The target is a peptidoglycan binding-like domain-containing protein from Hyphomicrobiales.

Target sequence: MAKILDFTDDQIFFTVTMGVGPGRANNRDDVTLVQYYLNLWISHESVAAERRQFGEGARQLLATDGIIGPKTKARIKMFELWMNDMDPKRRGDGCIDRMPNDRPGYQRADGSSGVCMIFYLNQYVVEFYEPVYGNLLNLTRRPDFPPRLRSLVNRYSARVA

Starting binder: RRRRRRLSAEDRRELADQIEVAASFAKSNGASELVPFFLEAAEDSDRGDSRSRLRSLIANSGEDPAVAPKIYFLFFLLLLLLSYFENDEEEEEE

Computed backbone of the complex, before any changes:
């Protein structure tokens, strides 16, 4: 089950709890979130060059059906390549894992820090879709917001009293 | 002002590593003149002013359209990390 993370006083993110990719739990909510975030990423003009580089397959949006198939796996790898271009020490295993202790960073074997893929996705979505306040609950107003994730939002809203 | 506990060795290492990632990317893509702005971003929490300044620099530098969005992204990643680290501090904000 995916979750909502109060990242700062004003910034609210969605994150995975069990992870997505080969050998991960691939629960429906985690996969749906990753599919949705990857659609937002690949759709934006800021990645137009990457879309051209990756070819025709990159133009088709993922179904946000919570089912990890070949198209979703390929899109995760495209995002890994995008991250690796900025951070050459980034190694991809085709997975988007939970943030350990809900922190954005992780430590590599050489002692350097990387940034978790799900955090990169959240930062991307904040900067290019919700840049004023970073409250990603506002994504629920979009017609493309996946219905499967609305239960998560409803539970969060009921808890904040 | 920020609490000493908030900027633990782990927090400072994470920030320093991402500054190095951003600086290395800028250097590799012929944009070394932007490195001081990554350092300045680590000290400046006013995201509005920093966004405007960075946009002006990118527009004036003639950066490759395939590179400019990544420079922008890395710059605002630093601001987001700093916001995260500062959000957990509660020093003298009466």
């Amino acid at each position: 089950m995916a979750k909502i993370l109060d990242f700062t006083d004003d910034q609210i993110f969605f994150t995975v709890t069990m992870g997505v990719g080969p050998g991960r739990a691939n629960n429906r909510d985690d996969v749906t979130l990753v599919q949705y975030y990857l659609n937002l990423w690949i759709s934006h003009e800021s990645v137009a060059a990457e879309r051209r580089q990756f070819g025709e397959g990159a133009r088709q949006l993922l179904a946000t059906d919570g089912i990890i198939g070949p198209k979703t796996k390929a899109r995760i790898k495209m995002f890994e390549l995008w991250m690796n271009d900025m951070d050459p020490k980034r190694r991809g295993d085709g997975c988007i894992d939970r943030m350990p202790n809900d922190r954005p960073g992780y430590q590599r074997a050489d002692g350097s820090s990387g940034v978790c893929m799900i955090f990169y996705l959240n930062q991307y979505v904040v900067e290019f879709y919700e840049p004023v306040y970073g409250n990603l609950l506002n994504l629920t107003r979009r017609p493309d917001f996946p219905p499967r994730l609305r239960s998560l939002v409803n539970r969060y809203s009921a808890r904040v009293a | 002002r920020r609490r000493r506990r908030r900027l633990s060795a782990e927090d400072r290492r994470e920030l320093a590593d991402q500054i190095e990632v951003a600086a290395s990317f800028a250097k590799s893509n012929g944009a070394s003149e932007l490195v001081p702005f990554f350092l300045e971003a680590a000290e400046d929490s006013d995201r509005g002013d920093s966004r405007s300044r960075l946009r002006s620099l990118i527009a004036n530098s003639g950066e490759d359209p395939a590179v400019a969005p990544k420079i922008y992204f890395l710059f605002f990643l630093l601001l987001l990390l700093l916001s995260y680290f500062e959000n957990d501090e509660e020093e003298e904000e009466e």

All structures and effects described here are unverified predictions from a structural model.

The first variant changes binder Gln18 to Thr, Phe25 to His and Phe76 to His, which pushes predicted binding far below that of the parent, the best design so far. In the parent, Gln18 hydrogen-bonds to the target's Ser113 backbone, Phe25 rests against target Asp85 and Met86, and Phe76 meets target Glu127. The variant cannot be placed reliably, so a cost from shorter reach and more polar rings is only an inference.

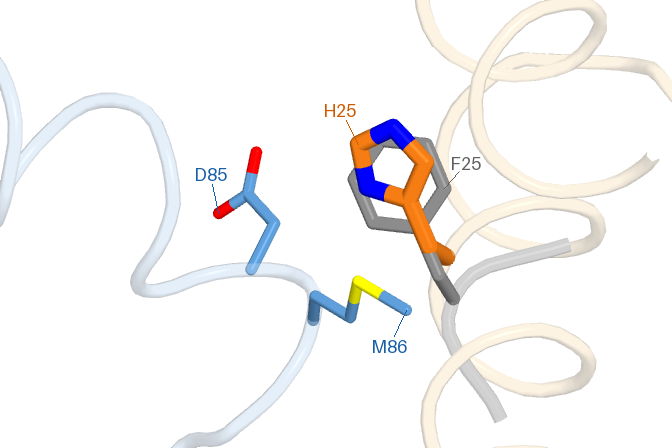
Phe25 to His near target Asp85 and Met86, with the old side chain gray, the new one orange and target residues blue. Dashes in these pictures mark polar contacts in a single prediction; a bond that most other predictions lack is treated as absent in the text.

Modelled binding after Asp17 to Glu, Tyr84 to Phe and Asn87 to Glu is far worse than the parent's. Asp17 originally hydrogen-bonds to target Ser113, Tyr84 lies against target Phe7 and Pro104, and Asn87 bonds to the backbone of target Asp9. No dependable complex emerges, though a glutamate beside that aspartate could be repelled.

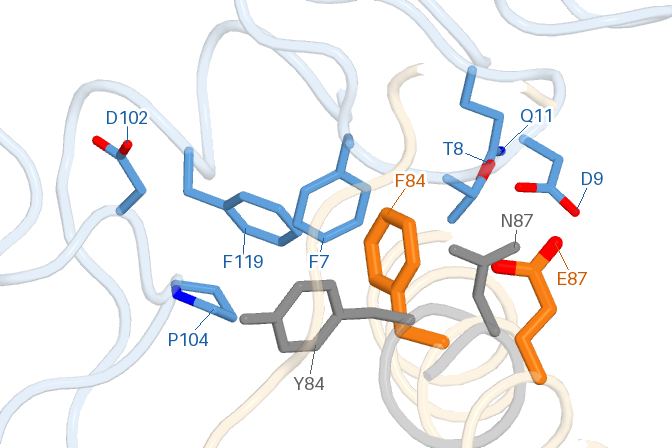
Tyr84 to Phe and Asn87 to Glu, overlaid on the parent's pose, near target Phe7, Asp9 and Pro104.

With Arg51 to Lys, Leu77 to Ser and Tyr84 to Phe, predicted affinity is higher, and this variant becomes the parent. Lys51 gives up the salt bridge to target Glu127, but binder Arg55 takes it over. Ser77 only grazes target Phe119 and Gln123, which leucine covered, while Phe84 keeps target Phe7 and Pro104 and adds Arg103. Binder Gln18 gains a hydrogen bond to target Tyr120, although binder Glu10 and Glu14 lose their bridges to Arg103. A smaller residue 77 may let the helix settle differently, but no substitution can be credited alone.

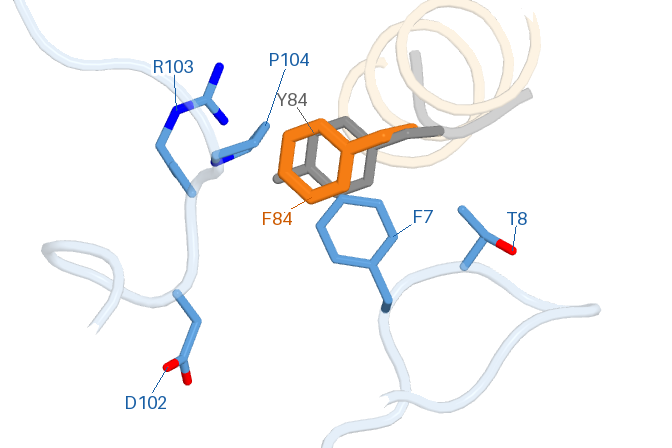
Tyr84 to Phe beside target Phe7, Arg103 and Pro104.

Together, Leu74 to Lys, Ser83 to Ile and Phe84 to Tyr drive computed binding sharply downward. Lys74 retains leucine's contact with target Met86 and adds hydrogen bonds to that residue's backbone and to target Tyr120. Ile83 loses a faint contact with target Thr8, and Tyr84 stays against target Phe7 and Pro104. The new bonds may not repay the cost of burying a charge beside methionine.

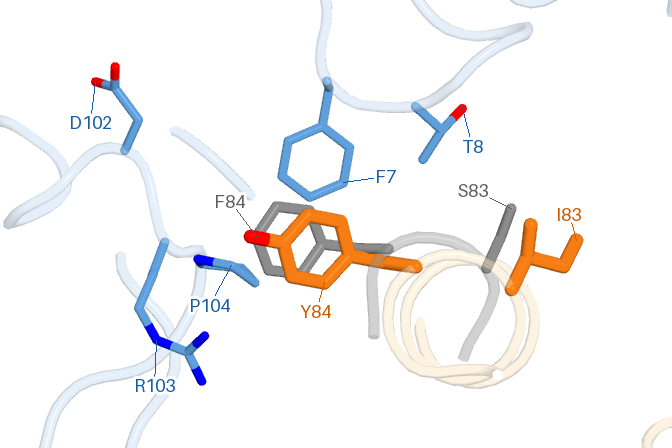
Phe84 to Tyr and Ser83 to Ile near target Phe7, Thr8 and Pro104.

Predicted binding after Phe25 to Ile, Phe73 to Met and Leu74 to Phe is much weaker than the parent's, with no trustworthy placement. All three original side chains touch target Met86, and Phe73 also nestles among target Trp82, Met83, Tyr120, Gln123, Tyr124 and Phe128. The replacements remain hydrophobic, suggesting that shape matters here: a flexible methionine may fill this aromatic pocket less well than a flat ring.

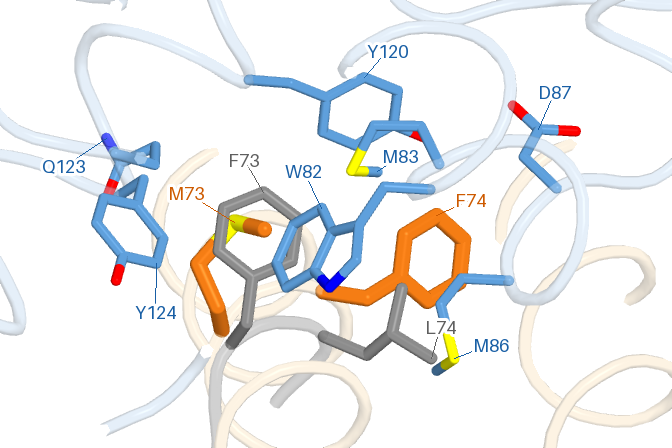
Phe73 to Met and Leu74 to Phe among target Trp82, Met86, Tyr120 and Tyr124.

The variant with Asp17 to Ala, Gln18 to Asn and Ala66 to Pro has lower expected affinity than the parent. Ala17 cannot make aspartate's hydrogen bonds to target Ser113. The shorter Asn18 keeps the bond to target Tyr120 but reaches neither Ser113 nor Val115. Pro66 sits more snugly against target Ala49, apparently too little to compensate.

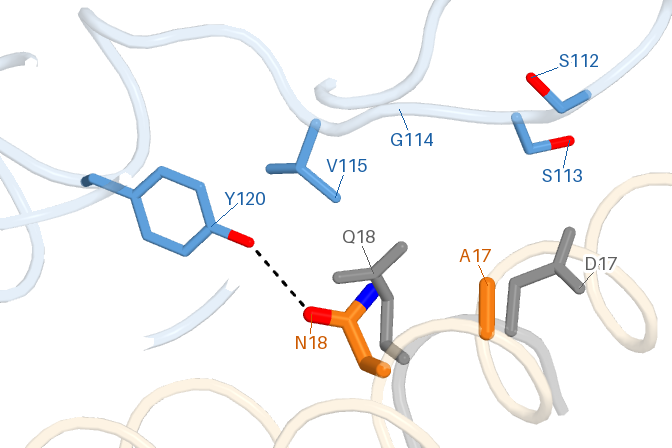
Gln18 to Asn and Asp17 to Ala near target Ser113, Val115 and Tyr120.

In the model, Arg13 to Asn, Phe25 to Tyr and Lys70 to Tyr push binding steeply downward and leave the binder's position uncertain. In the parent, Arg13 only brushes target Gln107, and Phe25 covers target Asp85 and Met86. Lys70 does more, pairing with target Glu50 and Asp85 while its hydrocarbon stem lies along Trp82 and Met86. Tyrosine cannot supply that charge, making this substitution a plausible cause.

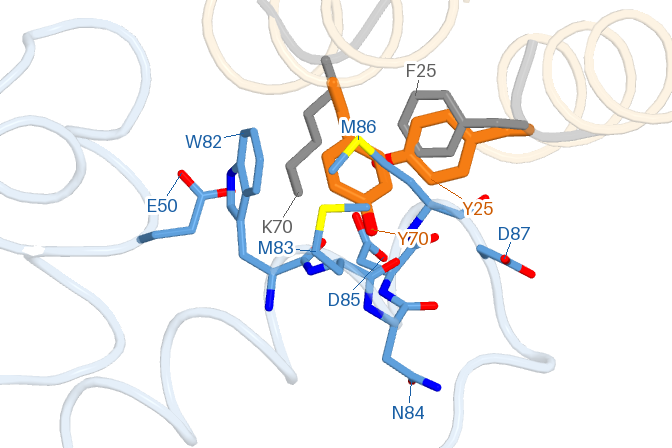
Lys70 to Tyr and Phe25 to Tyr, overlaid on the parent's pose, near target Glu50, Trp82, Asp85 and Met86.

Computed binding after Arg13 to Gln, Leu80 to Tyr and Leu81 to Ile is far poorer than the parent's. Gln13 remains peripheral. Tyr80 keeps leucine's neighbours, including target Phe7, Phe13 and Phe119, and adds a hydrogen bond to target Gln11. Ile81 retains Phe119 but loses target Pro104. Binder Gln18 and Phe25 also lose contacts, so the bulkier ring or the altered branching may shift the binder, despite restored salt bridges to target Arg103.

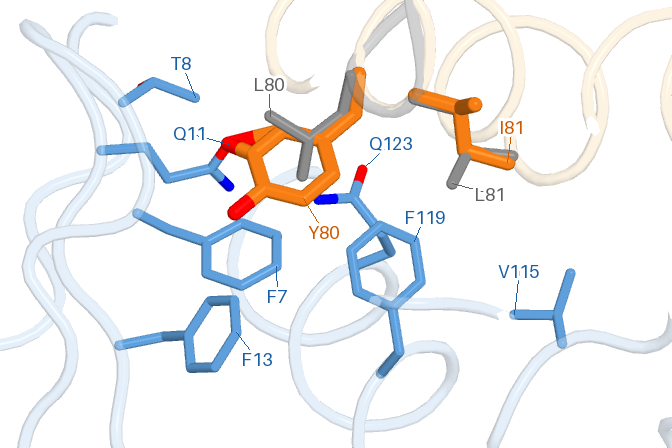
Leu80 to Tyr and Leu81 to Ile near target Phe7, Gln11, Phe13 and Phe119.

With Phe25 to Lys, Pro69 to Asn and Phe76 to Tyr, predicted affinity is much lower, and no reliable binding geometry is found. The original residues offer nonpolar surfaces to the target: Phe25 to Asp85 and Met86, Pro69 to Ser46, and Phe76 to Glu127. Each replacement is more polar and may be costlier to strip of water.

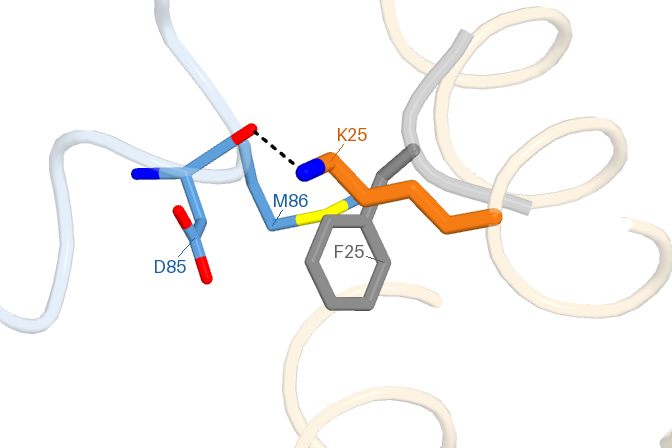
Phe25 to Lys beside target Asp85 and Met86.

Combining Asp17 to Ser, Phe76 to Ala and Ser77 to Phe sends modelled binding far downward. Ser17 lets go of target Ser113, while Ala76 still touches target Glu127. Phe77 presses against target Val115, Phe119, Tyr120 and Gln123, but binder Gln18, Leu80 and Leu81 lose contact with target Val115, Phe13 and Pro104, respectively. The large ring may hold its neighbours away from the surface.

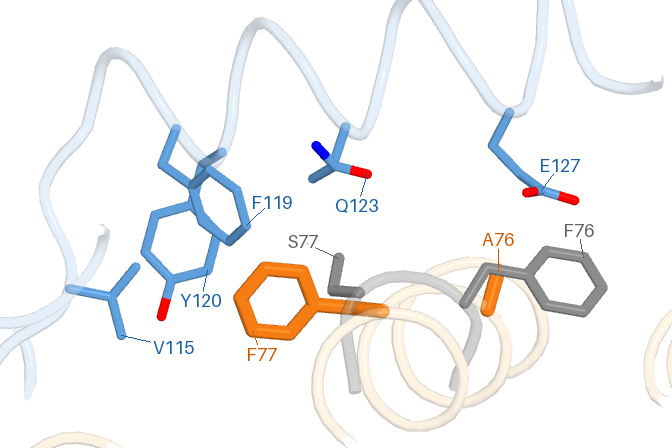
Ser77 to Phe and Phe76 to Ala near target Val115, Phe119, Tyr120, Gln123 and Glu127.

Binding after Val21 to Ser, Phe76 to Met and Phe85 to Trp is predicted to be worse than the parent's. Ser21 adds a hydrogen bond to valine's partner, target Asp87. Met76 stays against target Glu127 and bonds through its backbone to target Gln123, while Trp85, like phenylalanine, only skims target Arg103. Binder Glu14 and Asp17 lose contacts with target Ser113, but with gains elsewhere the contacts do not clearly explain the decline.

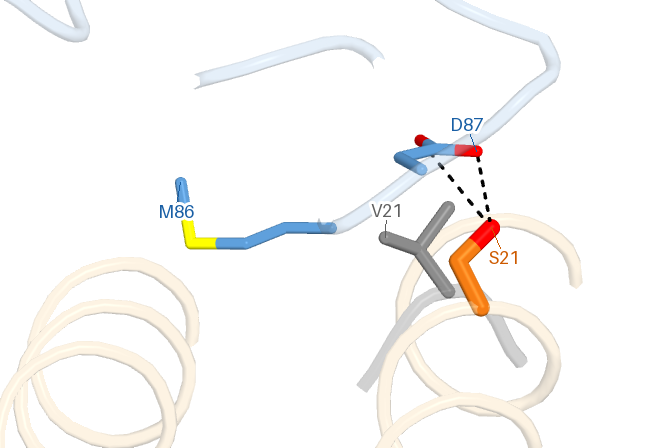
Val21 to Ser beside target Met86 and Asp87.

The variant with Leu80 to Met, Phe84 to Tyr and Asn87 to Lys has about the same computed affinity as the parent, which is retained. Met80 keeps the target's aromatic patch and trades Gln11 for Val126. Tyr84 has the same partners as phenylalanine, and Lys87 reaches the backbone of target Asp6. Tyr84 is thus tolerated here, which points to Lys74 or Ile83 as the likelier liability in the earlier combination.

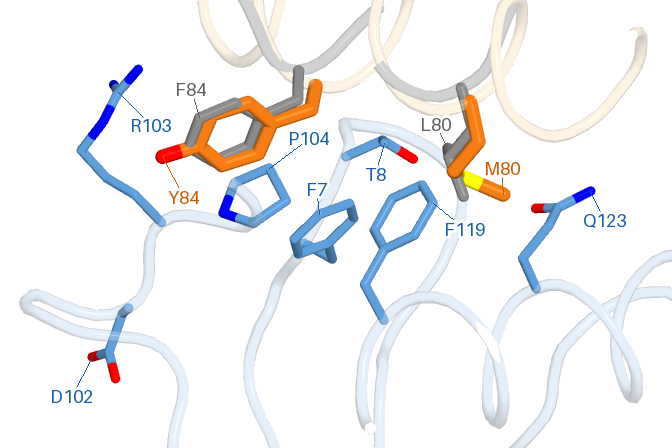
Leu80 to Met and Phe84 to Tyr near target Phe7, Pro104, Phe119 and Gln123.

Introducing Asp11 to Gly, Glu14 to Ile and Pro69 to Ala pushes predicted binding upward, and all three are carried forward. Gly11 surrenders a salt bridge to target Arg103, but binder Glu10 forms one instead. Ile14 lies against target Gly105, whereas glutamate touched Ser113, and Ala69 keeps proline's contact with target Ser46. Binder Phe85 now reaches target Pro104. Added nonpolar contact may outweigh the changes at binder Asp17, which leaves Ser113 and approaches the like-charged target Asp87. Its bonds to Ser113 therefore appear dispensable in this setting.

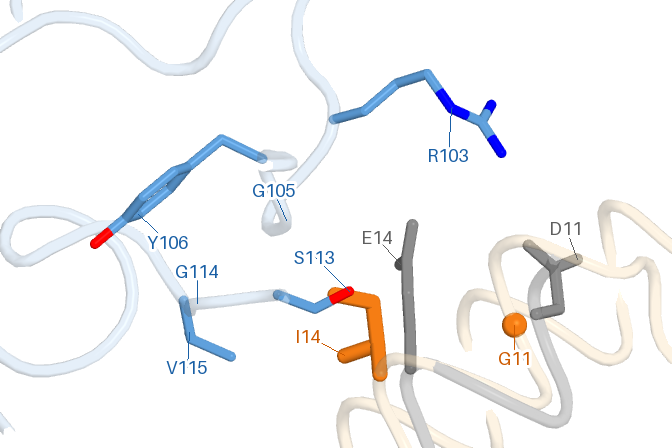
Glu14 to Ile and Asp11 to Gly near target Arg103, Gly105 and Ser113.

Modelled binding after Arg13 to Ala, Phe38 to Leu and Phe76 to Met is better than the parent's, making this the new parent. Residue 13 stays marginal, and residue 38 has no lasting target contact in either form. Met76 keeps target Glu127 and again bonds through its backbone to target Gln123. Binder Lys51 now forms a salt bridge with Glu127, and binder Tyr72 hydrogen-bonds to it. Replacing the ring at 76 may make room for these partners, although Met76 also appeared in a variant that fared worse.

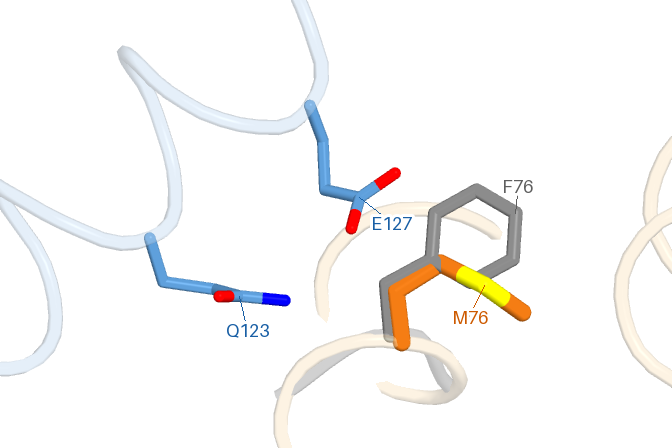
Phe76 to Met beside target Gln123 and Glu127.

With Phe25 to Tyr, Leu80 to Met and Ser83 to Ala, expected affinity is essentially unchanged, and the parent stays. Tyr25 preserves the ring contact with target Asp85 and Met86. Met80 loses target Phe13 but holds leucine's other partners, and Ala83 remains at the fringe of target Thr8. Tolerance of Tyr25 here strengthens the suspicion that losing Lys70 drove the earlier decline.

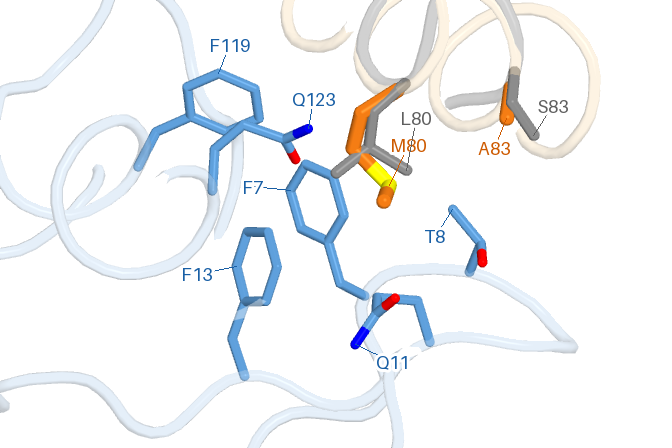
Leu80 to Met and Ser83 to Ala near target Phe7, Thr8, Phe13 and Phe119.

The set Leu80 to Met, Phe84 to Tyr and Asp88 to Glu leaves computed binding about level and is not adopted. Met80 again loses target Phe13. Tyr84 keeps target Phe7 and Pro104 but not Thr8 or Arg103, while Glu88 maintains aspartate's salt bridge to Arg103. Each substitution preserves the side chain's general character, which probably explains the tolerance.

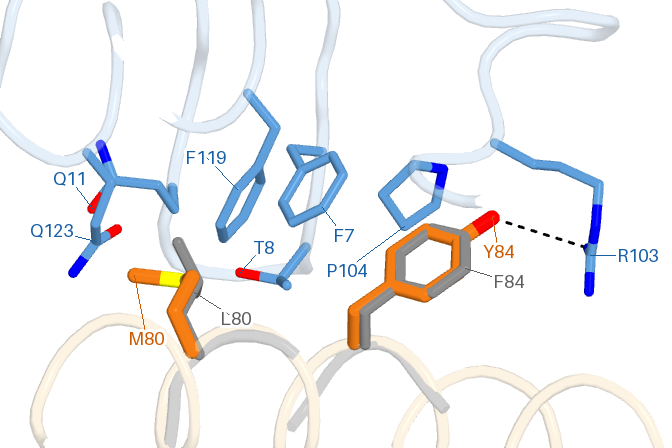
Leu80 to Met and Phe84 to Tyr near target Phe7, Arg103, Pro104 and Phe119.

Predicted binding after Glu10 to Lys, Ala69 to Asp and Leu80 to Met is on par with that of the parent, which is kept. Lys10 abandons the salt bridge to target Arg103, Asp69 still meets target Ser46 and Phe128, and Met80 reproduces leucine's contacts. The Glu10 bridge seems expendable, perhaps because binder Asp88 also pairs with Arg103.

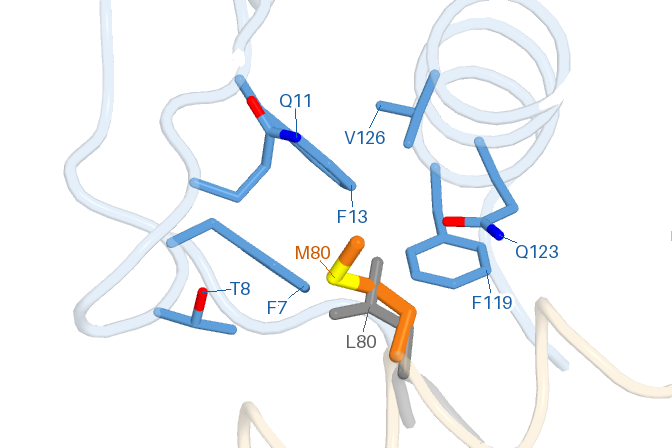
Leu80 to Met among target Phe7, Gln11, Phe13, Phe119 and Gln123.

The variant with Ile14 to Pro, Phe25 to Ile and Arg55 to Tyr has far lower modelled affinity than the parent. Pro14 largely withdraws from target Gly105, Ile25 keeps target Met86 but loses Asp85, and Tyr55 drops arginine's faint contacts with target Glu127 and Pro131. Binder Asp17 also loses its salt bridge to target Lys89. Proline lacks a backbone amide hydrogen and may distort the first helix, compounding the loss of the ring at 25.

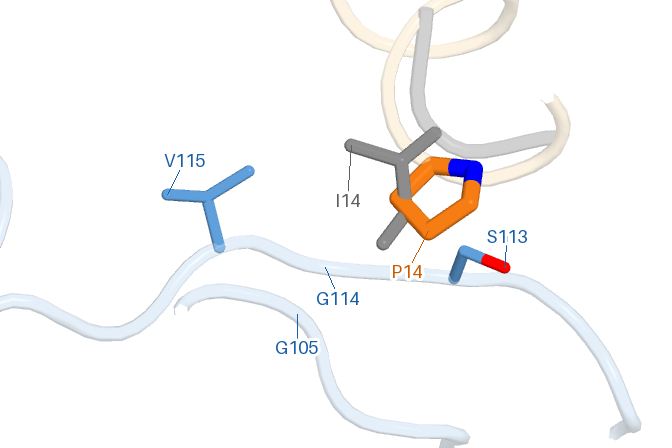
Ile14 to Pro near target Gly105, Ser113 and Val115.

The best design overall carries Asp11 to Gly, Arg13 to Ala, Glu14 to Ile, Phe38 to Leu, Arg51 to Lys, Pro69 to Ala, Phe76 to Met, Leu77 to Ser and Tyr84 to Phe. It is predicted to bind far better than the starting binder, with a confidently modelled interface.

Final binder: RRRRRRLSAEGRAILADQIEVAASFAKSNGASELVPFLLEAAEDSDRGDSKSRLRSLIANSGEDPAVAAKIYFLFMSLLLLLSFFENDEEEEEE

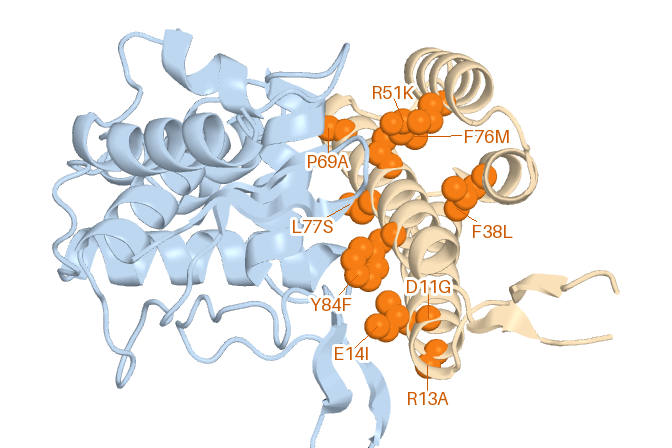
The final complex, with the target pale blue, the binder pale orange and side chains that differ from the start as orange spheres.

Because substitutions always come in groups, preferences at single positions remain inferences. The predictions favor an interface carried by the binder's fourth helix, with Phe73 in the pocket of target Trp82, Met86, Tyr120 and Tyr124, Leu74 beside Met86, and Lys70 bridging target Glu50 and Asp85. Further along, they favor a small residue at 77, Leu or Met at 80 against target Phe7 and Phe119, Leu at 81, and Phe or Tyr at 84 against target Pro104. The best design surrounds target Glu127 with Met76, Tyr72 and Lys51, and offers target Arg103 an acid at 88, where Asp or Glu serves.

On the first helix, the predictions favor Phe or Tyr at 25 over target Met86, Gln18 reaching target Val115 and Tyr120, and nonpolar Ile14 and Val21. They argue against removing the charge at 70, adding one at 74, replacing the rings at 25 or 73, placing bulky aromatics at 77 or 80, and putting proline at 14. Extra hydrogen bonds do not reliably improve predicted binding, particularly when neighbouring nonpolar contacts are lost.